Q: The target is a YbaB/EbfC DNA-binding family protein from Actinoplanes, and the binder is a nanobody. What chemical problem does the site pose? Both chains are numbered sequentially from their first residue, so the nanobody numbers follow no antibody scheme.

Target sequence: MTGSLLDPDSADSYLRNWQDRVDRAAADTKAMSDRLADLRVTATDDNNLVTVTIDTTGVLHEIHFEERIQRVAPGAVSRAVLAALHTARRAAAARSREIVTETVGDDSPAGRAVAERMEQQLTGSDDHA

Starting nanobody: QVKLQQSGGGLVQPGGSLRLSCAASESLFSFSIPGWYRQAPGNQRELVATIERDGSTKYADSVKGRFTISRDNAKNTVYLQMNNLEPGDTAVYYCNLQRQISPRVRLLYWGQGTQVTVSS

This is the structural model for those sequences.
Amino acid sequence: MTGSLLDPDSADSYLRNWQDRVDRAAADTKAMSDRLADLRVTATDDNNLVTVTIDTTGVLHEIHFEERIQRVAPGAVSRAVLAALHTARRAAAARSREIVTETVGDDSPAGRAVAERMEQQLTGSDDHA
Amino acid sequence: QVKLQQSGGGLVQPGGSLRLSCAASESLFSFSIPGWYRQAPGNQRELVATIERDGSTKYADSVKGRFTISRDNAKNTVYLQMNNLEPGDTAVYYCNLQRQISPRVRLLYWGQGTQVTVSS
């Protein structure tokens, strides 16, 4: 403790200020968690054959195929799905980083760790996206 | 953070009318594409209507001529006017807001859902 904090009035002010910072950090963390949980990202492939929707954990929530896939080779449809998923995962990772920064700040080590973990989960099997 | 707050559902007899509302917390609502979806028990969620930024609309065939989507950008609100309701319109109705962030990527936001029940 500094010499100023040994004064009873200064100690009371320090404790109230500390409690306020703890309360704000908890609120910011909850806001971050809620926004990450609510995030849905929809992406399509370059030829508009496939549209996918994922969440920040990479779980596929919805996939839609255009009717014209019936006239496209199955391999091309498969590549379109993977391309759409790749695009969605990169966008989810990027948006997750933005949410972390907007809620807990870019100077939060805990926030940075969360963003890095989510990016690894979403794009970690890629070759340096 | 975009939040969508829905209101306006309820119980109505066949042939009746209801108006659903969905208010968005985001000031950039006018640059987004709102829509309405519905889901009956045991079914997949289906599109009901969307309204583009230029005001052009798209409707499911099952509701054309009976439902009207509209938007009020000053109030950040999208509406669904439902006329001549039928028992088959019974569902939970969800508003949706799509925000394009790149040519191939959209962010999706969903409202909490509003029950509409049409029964005699």

A: The site is crowded with charge, and the charges are mixed. Helices present Arg35, Arg90 and Arg95, a strand runs from Arg40 to Thr44, and the loop after it carries Asp45, Asp46 and Asn48. A binder has to answer positive and negative groups only a few residues apart, and also pair with the polar backbone of the strand. The starting nanobody does this mostly with CDR3. Its Arg104, Arg106 and Leu108 form backbone-to-backbone hydrogen bonds with the target's Thr44, Thr42 and Arg40, while Val105 packs on Ala91 and Leu107 on Arg95. From the framework, Gln1 hydrogen-bonds to Arg35. Structures and outcomes alike are computed here: "tighter" and "weaker" reflect predicted interfaces, not measured affinities.

Q: Take R104S/R106T first, two swaps in CDR3. What is at stake?

A: In the starting design, which is the first baseline, Arg104 forms a salt bridge with the target's Asp46 as well as its backbone bond to Thr44. Arg106 bonds to Thr42 through its backbone and packs against it. The mutant is predicted to bind much more weakly, so the baseline stands. The model finds no dependable placement for either new residue, leaving no new contacts to read. A likely factor is charge, since serine cannot answer Asp46 as arginine does, but the pair doesn't show which swap matters more.

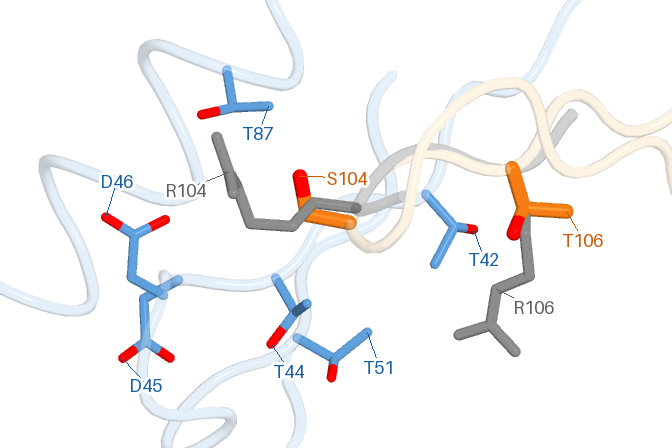
R104S/R106T, with Thr42, Thr44, Asp45, Asp46, Thr51 and Thr87 of the target; the old side chains are gray, the new ones orange and the target's residues blue. These views use one predicted model apiece and draw its polar contacts as dashes; a bond that most other predictions lack is treated as absent in the text.

Q: What about L107N, also in CDR3?

A: Leu107 lies against the target's Arg95. The calculation strongly disfavors the swap, and the starting design remains the baseline. Asn107 has no reliably modelled position. The probable reason is polarity: asparagine's amide is a poor substitute for leucine's greasy surface.

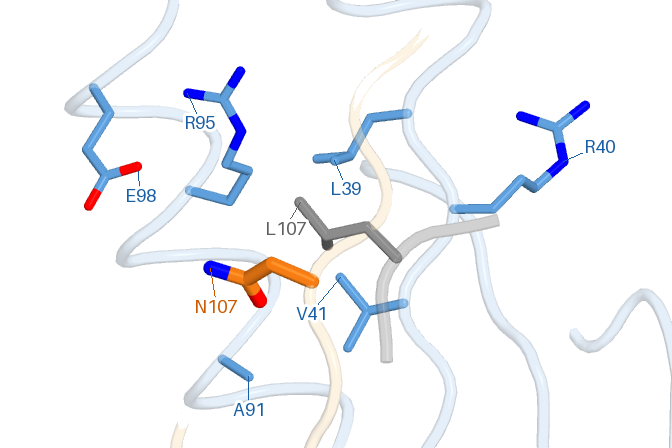
L107N, with Leu39, Arg40, Val41, Ala91, Arg95 and Glu98 of the target.

Q: Now S102E/R106S. What do those two CDR3 residues do beforehand?

A: Ser102 makes no lasting contact with the target, while Arg106 has its backbone bond to Thr42 and packs there too. This mutant is predicted to bind more tightly than the starting design, and it becomes the new baseline. Glu102 now forms a salt bridge with the target's Arg90, and Ser106 keeps the backbone bond but not the packing. Nearby, Arg104 gains side-chain hydrogen bonds to the backbone of Asp45 and to Asn48. Opposite charges meeting at Arg90 plausibly help, though the swaps arrive together and neither can claim the gain alone.

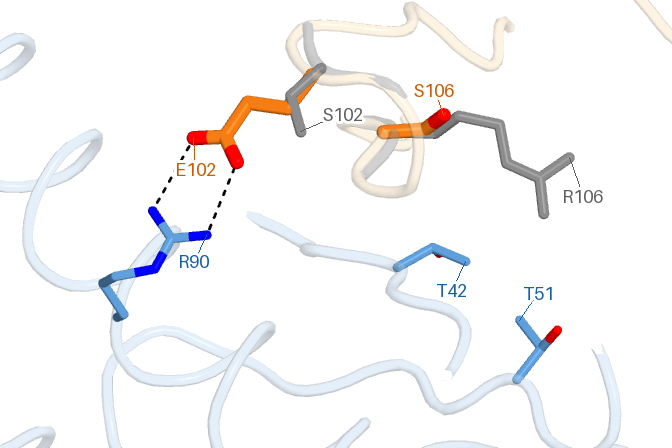
S102E/R106S, with Thr42, Thr51 and Arg90 of the target.

Q: From that baseline, consider E102P/S106K.

A: Glu102 holds the salt bridge to Arg90, and Ser106 the backbone bond to Thr42. The mutant scores far below the baseline, which is kept. Neither Pro102 nor Lys106 settles into a position the model can vouch for. Proline has no charge to offer Arg90, which probably hurts, but the share owed to lysine is unknown.

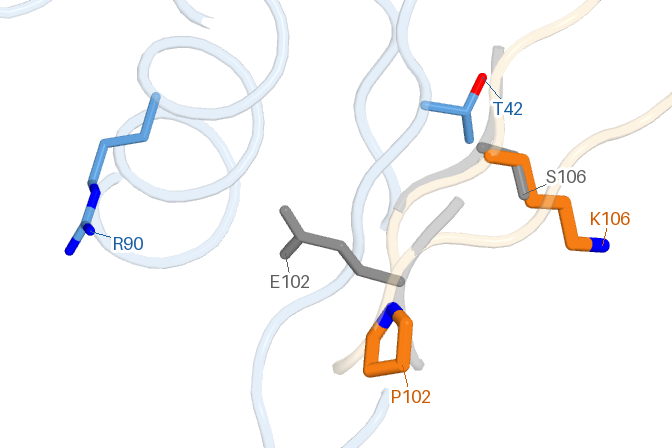
E102P/S106K, with Thr42 and Arg90 of the target.

Q: L108Q puts a polar side chain near the end of CDR3. What follows?

A: Leu108 touches the target through its backbone, bonded to that of Arg40. The calculation sees essentially no change, so the baseline is not replaced. Gln108 keeps the backbone bond, packs on Arg40 and adds a hydrogen bond to Thr42. Those extras bring no predicted gain, perhaps because the shared backbone bond is what counts most here.

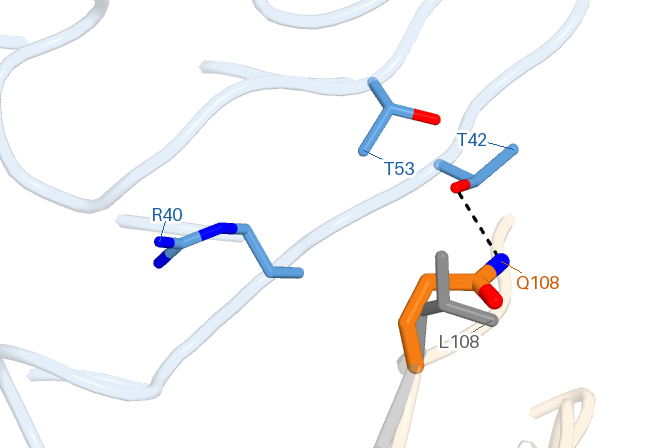
L108Q, with Arg40, Thr42 and Thr53 of the target.

Q: And Y109F, the residue next door?

A: Tyr109 has no steady contact with the target. The mutant comes out level with the baseline, which stays. Phe109 makes no steady contact either. The swap removes only a hydroxyl, and the model shows no target partner that would miss it.

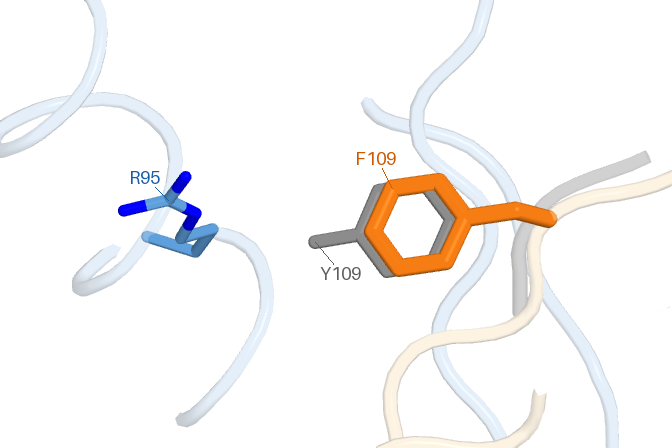
Y109F, with Arg95 of the target.

Q: S106T adds a single methyl group to the CDR3 serine. Does the strand notice?

A: Ser106 meets Thr42 by a backbone hydrogen bond. With threonine there, the design is predicted to bind more weakly, and the baseline holds. The same backbone bond is still present, so the listed contacts do not explain the loss. The added bulk may be unwelcome, but that is only an inference.

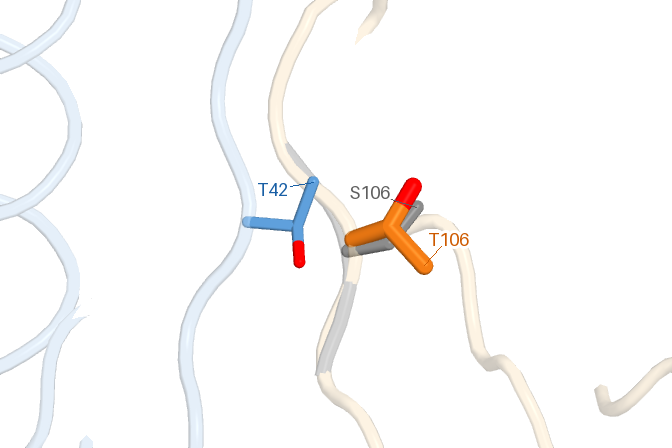
S106T, with Thr42 of the target.

Q: Next is R104L/Y109V, which takes the charge off position 104.

A: Arg104 is the busiest residue of the baseline. Besides its backbone bond to Thr44, its side chain forms a salt bridge with Asp46, hydrogen-bonds to Asn48 and to the backbone of Asp45 and Asp46, and packs on the same stretch. Tyr109 has no steady contact. A large predicted loss follows, and the baseline is unchanged. Leu104 keeps the backbone bond and packs on Thr44 and Asp46, but the salt bridge and side-chain hydrogen bonds are gone; Val109 touches nothing steadily. Losing the positive charge beside the aspartates is the likelier cause, though Y109V is not tested apart from it.

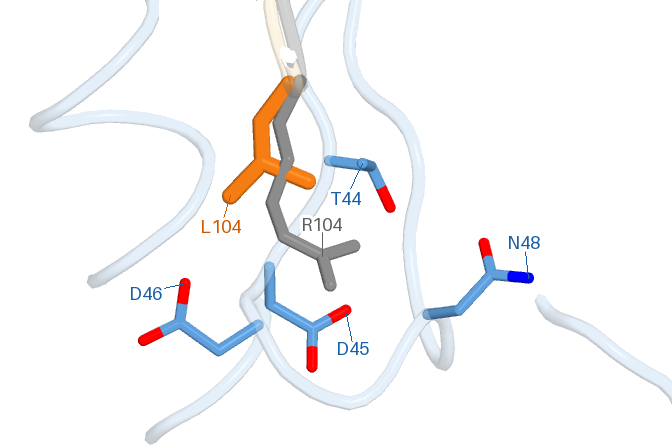
R104L, from the R104L/Y109V mutant, with Thr44, Asp45, Asp46 and Asn48 of the target.

Q: S32D moves to CDR1. What does Ser32 do there?

A: It has no steady contact with the target. Even so, the mutant is predicted to bind more tightly, and S32D joins S102E/R106S in the new baseline. Asp32 makes no steady contact either, so the contacts do not explain the gain. A negative charge might suit an arginine-rich site from a distance, but nothing in the model confirms it.

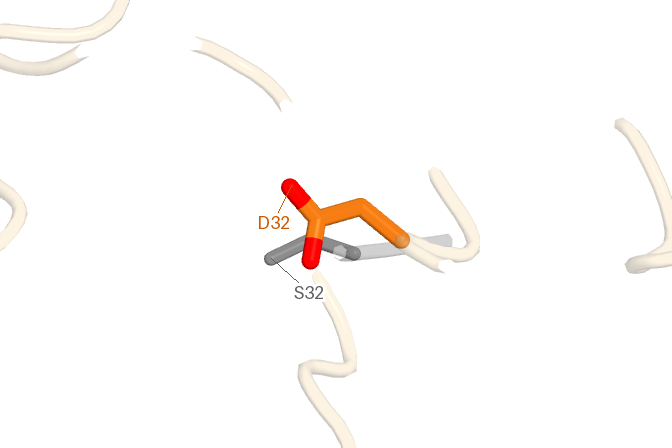
S32D in CDR1, with no target residue close enough to be drawn.

Q: What if position 102 takes a large aromatic instead, as in E102W?

A: Glu102 has its salt bridge with Arg90. The swap is expected to reduce affinity, so glutamate stays in the baseline. Trp102 does find a surface, packing on Arg90, Ala91 and Ala94. An aromatic ring can rest against an arginine, but here it seems not to make up for the lost opposite charge.

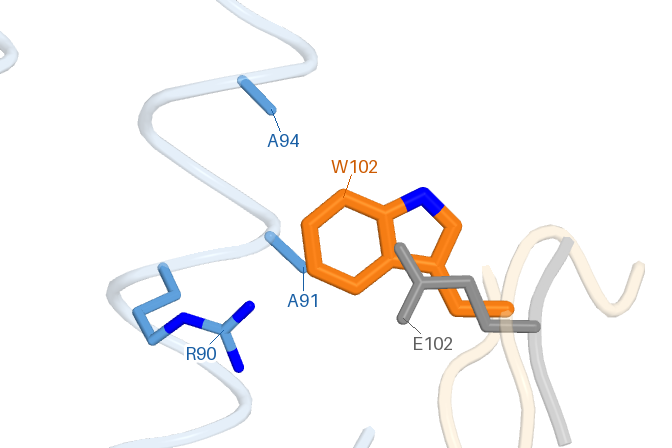
E102W, with Arg90, Ala91 and Ala94 of the target.

Q: S106Q offers a longer polar side chain facing the strand.

A: Ser106 still contributes its backbone bond to Thr42. The mutant scores below the baseline, which is retained. Gln106 keeps that bond and adds no contact of its own, while Arg104 picks up some packing on Thr44. As with threonine, the contacts leave the loss unexplained; a side chain larger than serine may simply fit less well.

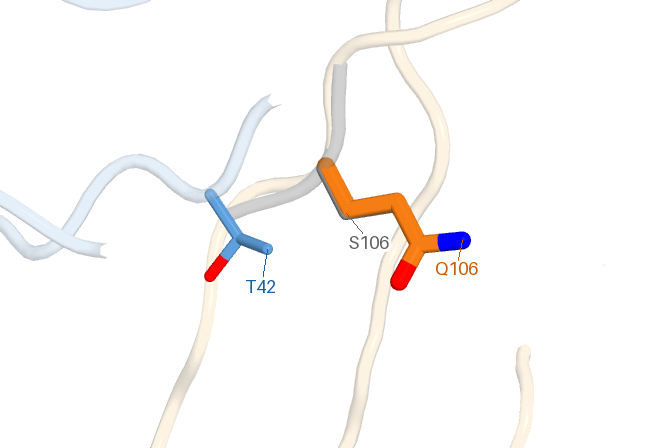
S106Q, with Thr42 of the target.

Q: How does R104W/L108K fare, with an aromatic at one position and a positive charge at the other?

A: Arg104 brings its salt bridge to Asp46 and its hydrogen bonds around the loop, and Leu108 its backbone bond to Arg40. The calculation disfavors the mutant heavily, and the baseline survives. Neither new residue is placed with any confidence. Tryptophan lacks the charge that pairs with Asp46, a probable cost, but Lys108 would also bring positive charge near Arg40, and the two effects cannot be separated.

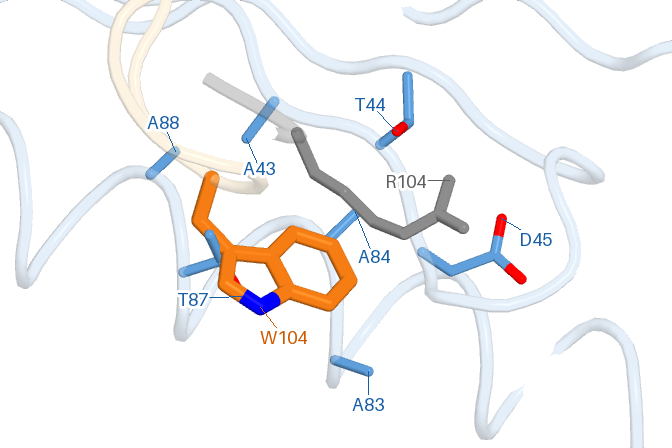
R104W, from the R104W/L108K mutant laid onto the earlier design's pose, with Ala43, Thr44, Asp45, Ala83, Ala84, Thr87 and Ala88 of the target.

Q: L108I only reshapes a greasy side chain. Is that enough to matter?

A: Leu108 relies on its backbone bond to Arg40. The prediction is a near tie, so leucine stays. Ile108 preserves the bond and packs on Arg40 and Thr42, and Arg104 also packs on Thr44. Isoleucine is about as large and as greasy as leucine, which fits the lack of change.

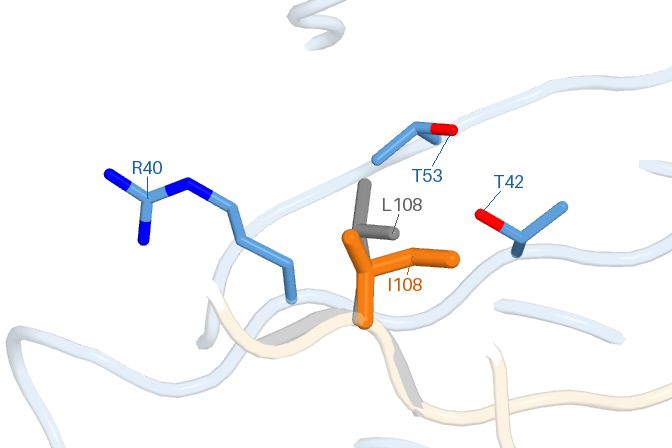
L108I, with Arg40, Thr42 and Thr53 of the target.

Q: S106I/L107I places two branched residues side by side.

A: Ser106 supplies the backbone bond to Thr42, and Leu107 packs on Arg95. The pair is predicted to bind much more weakly, and the baseline remains. Ile106 keeps the backbone bond, and Ile107 packs on both Val41 and Arg95. Elsewhere, though, Glu102 loses its salt bridge with Arg90, and Gln1 gives up its hydrogen bond to Arg35, packing on the target's Glu102 instead. Those lost polar contacts plausibly outweigh the extra packing, but which isoleucine is responsible stays open.

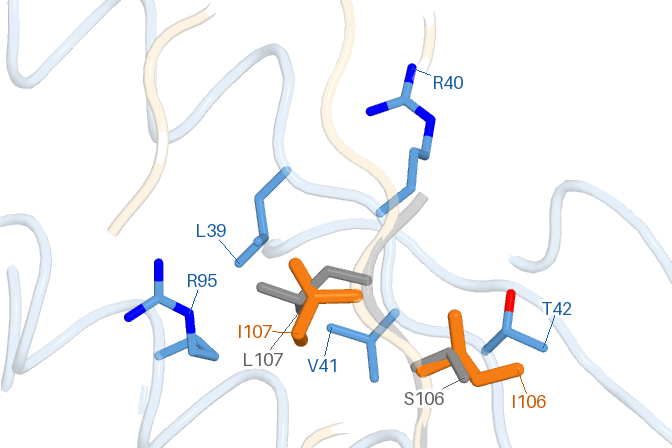
S106I/L107I, with Leu39, Arg40, Val41, Thr42 and Arg95 of the target.

Q: Then E102L/L108V, greasy at both positions.

A: Glu102 pairs with Arg90, and Leu108 bonds to Arg40 through its backbone. Here too the predicted loss is large, and the baseline is kept. Leu102 has no steady contact at all. Val108 holds the backbone bond and packs on Arg40, and Arg104 packs on Thr44. The missing salt bridge is the likely culprit, although the valine's part is not isolated.

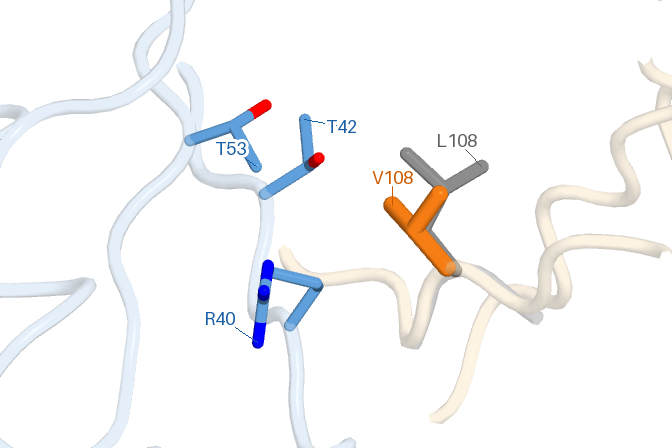
L108V, from the E102L/L108V mutant, with Arg40, Thr42 and Thr53 of the target.

Q: E102T changes position 102 alone, to a small polar residue.

A: Once more the salt bridge between Glu102 and Arg90 is what the swap puts at risk. The mutant falls far below the baseline, which keeps its glutamate. Thr102 makes no steady contact, and Arg104 loses its hydrogen bonds to Asn48 and to the backbone of Asp45. Threonine is polar but uncharged, so it probably cannot replace the attraction to Arg90.

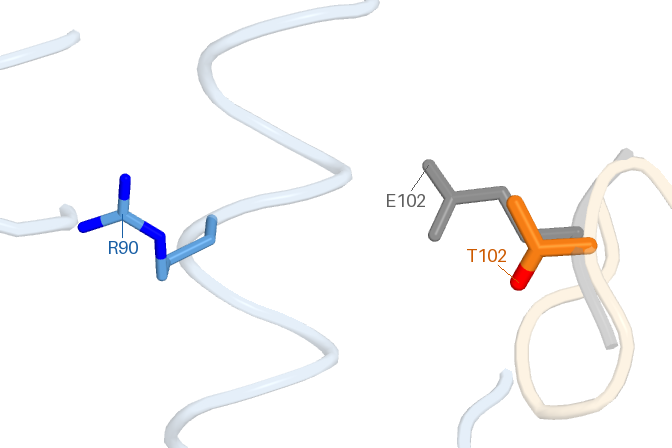
E102T, with Arg90 of the target.

Q: Which design stands at the end, and how does it hold the target?

A: The best design is the start plus S32D/S102E/R106S, and it is predicted to bind far more tightly than the start. In its confidently modelled interface, Glu102 pairs with Arg90, Arg104 grips Asp46 and the loop around it, and Arg104, Ser106 and Leu108 bond to the strand's backbone. Val105 packs on Ala91, Leu107 on Arg95, and Gln1 holds Arg35.

Final nanobody: QVKLQQSGGGLVQPGGSLRLSCAASESLFSFDIPGWYRQAPGNQRELVATIERDGSTKYADSVKGRFTISRDNAKNTVYLQMNNLEPGDTAVYYCNLQRQIEPRVSLLYWGQGTQVTVSS

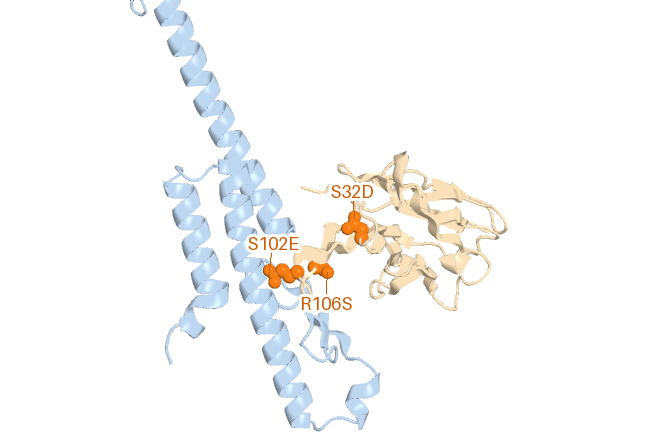
The whole final complex, with the target pale blue, the nanobody pale orange, and the side chains that differ from the start as orange spheres.

Q: So what does this target want from a binder?

A: The predictions favor matching each charge with its opposite while keeping CDR3 bonded to the strand. At position 102 they favor a negative side chain facing Arg90: threonine and tryptophan each lose when tried alone, and proline and leucine lose in pairs. At 104 they favor arginine, whose charge and hydrogen bonds suit the Asp45 to Asn48 loop; serine, leucine and tryptophan all do badly, though always alongside another swap. Position 106 seems best kept small, as threonine and glutamine each cost something even with the backbone bond intact. At 107 leucine is preferred: asparagine is clearly disfavored, and isoleucine is seen only in a losing pair. Position 108 is more forgiving, with leucine, isoleucine and glutamine about equal, while lysine and valine appear only in losing pairs. Aspartate at 32 is favored for reasons the contacts do not reveal. What to avoid, above all, is trading the charged partners of Arg90 and Asp46 for neutral side chains, even ones that find new surface to pack on.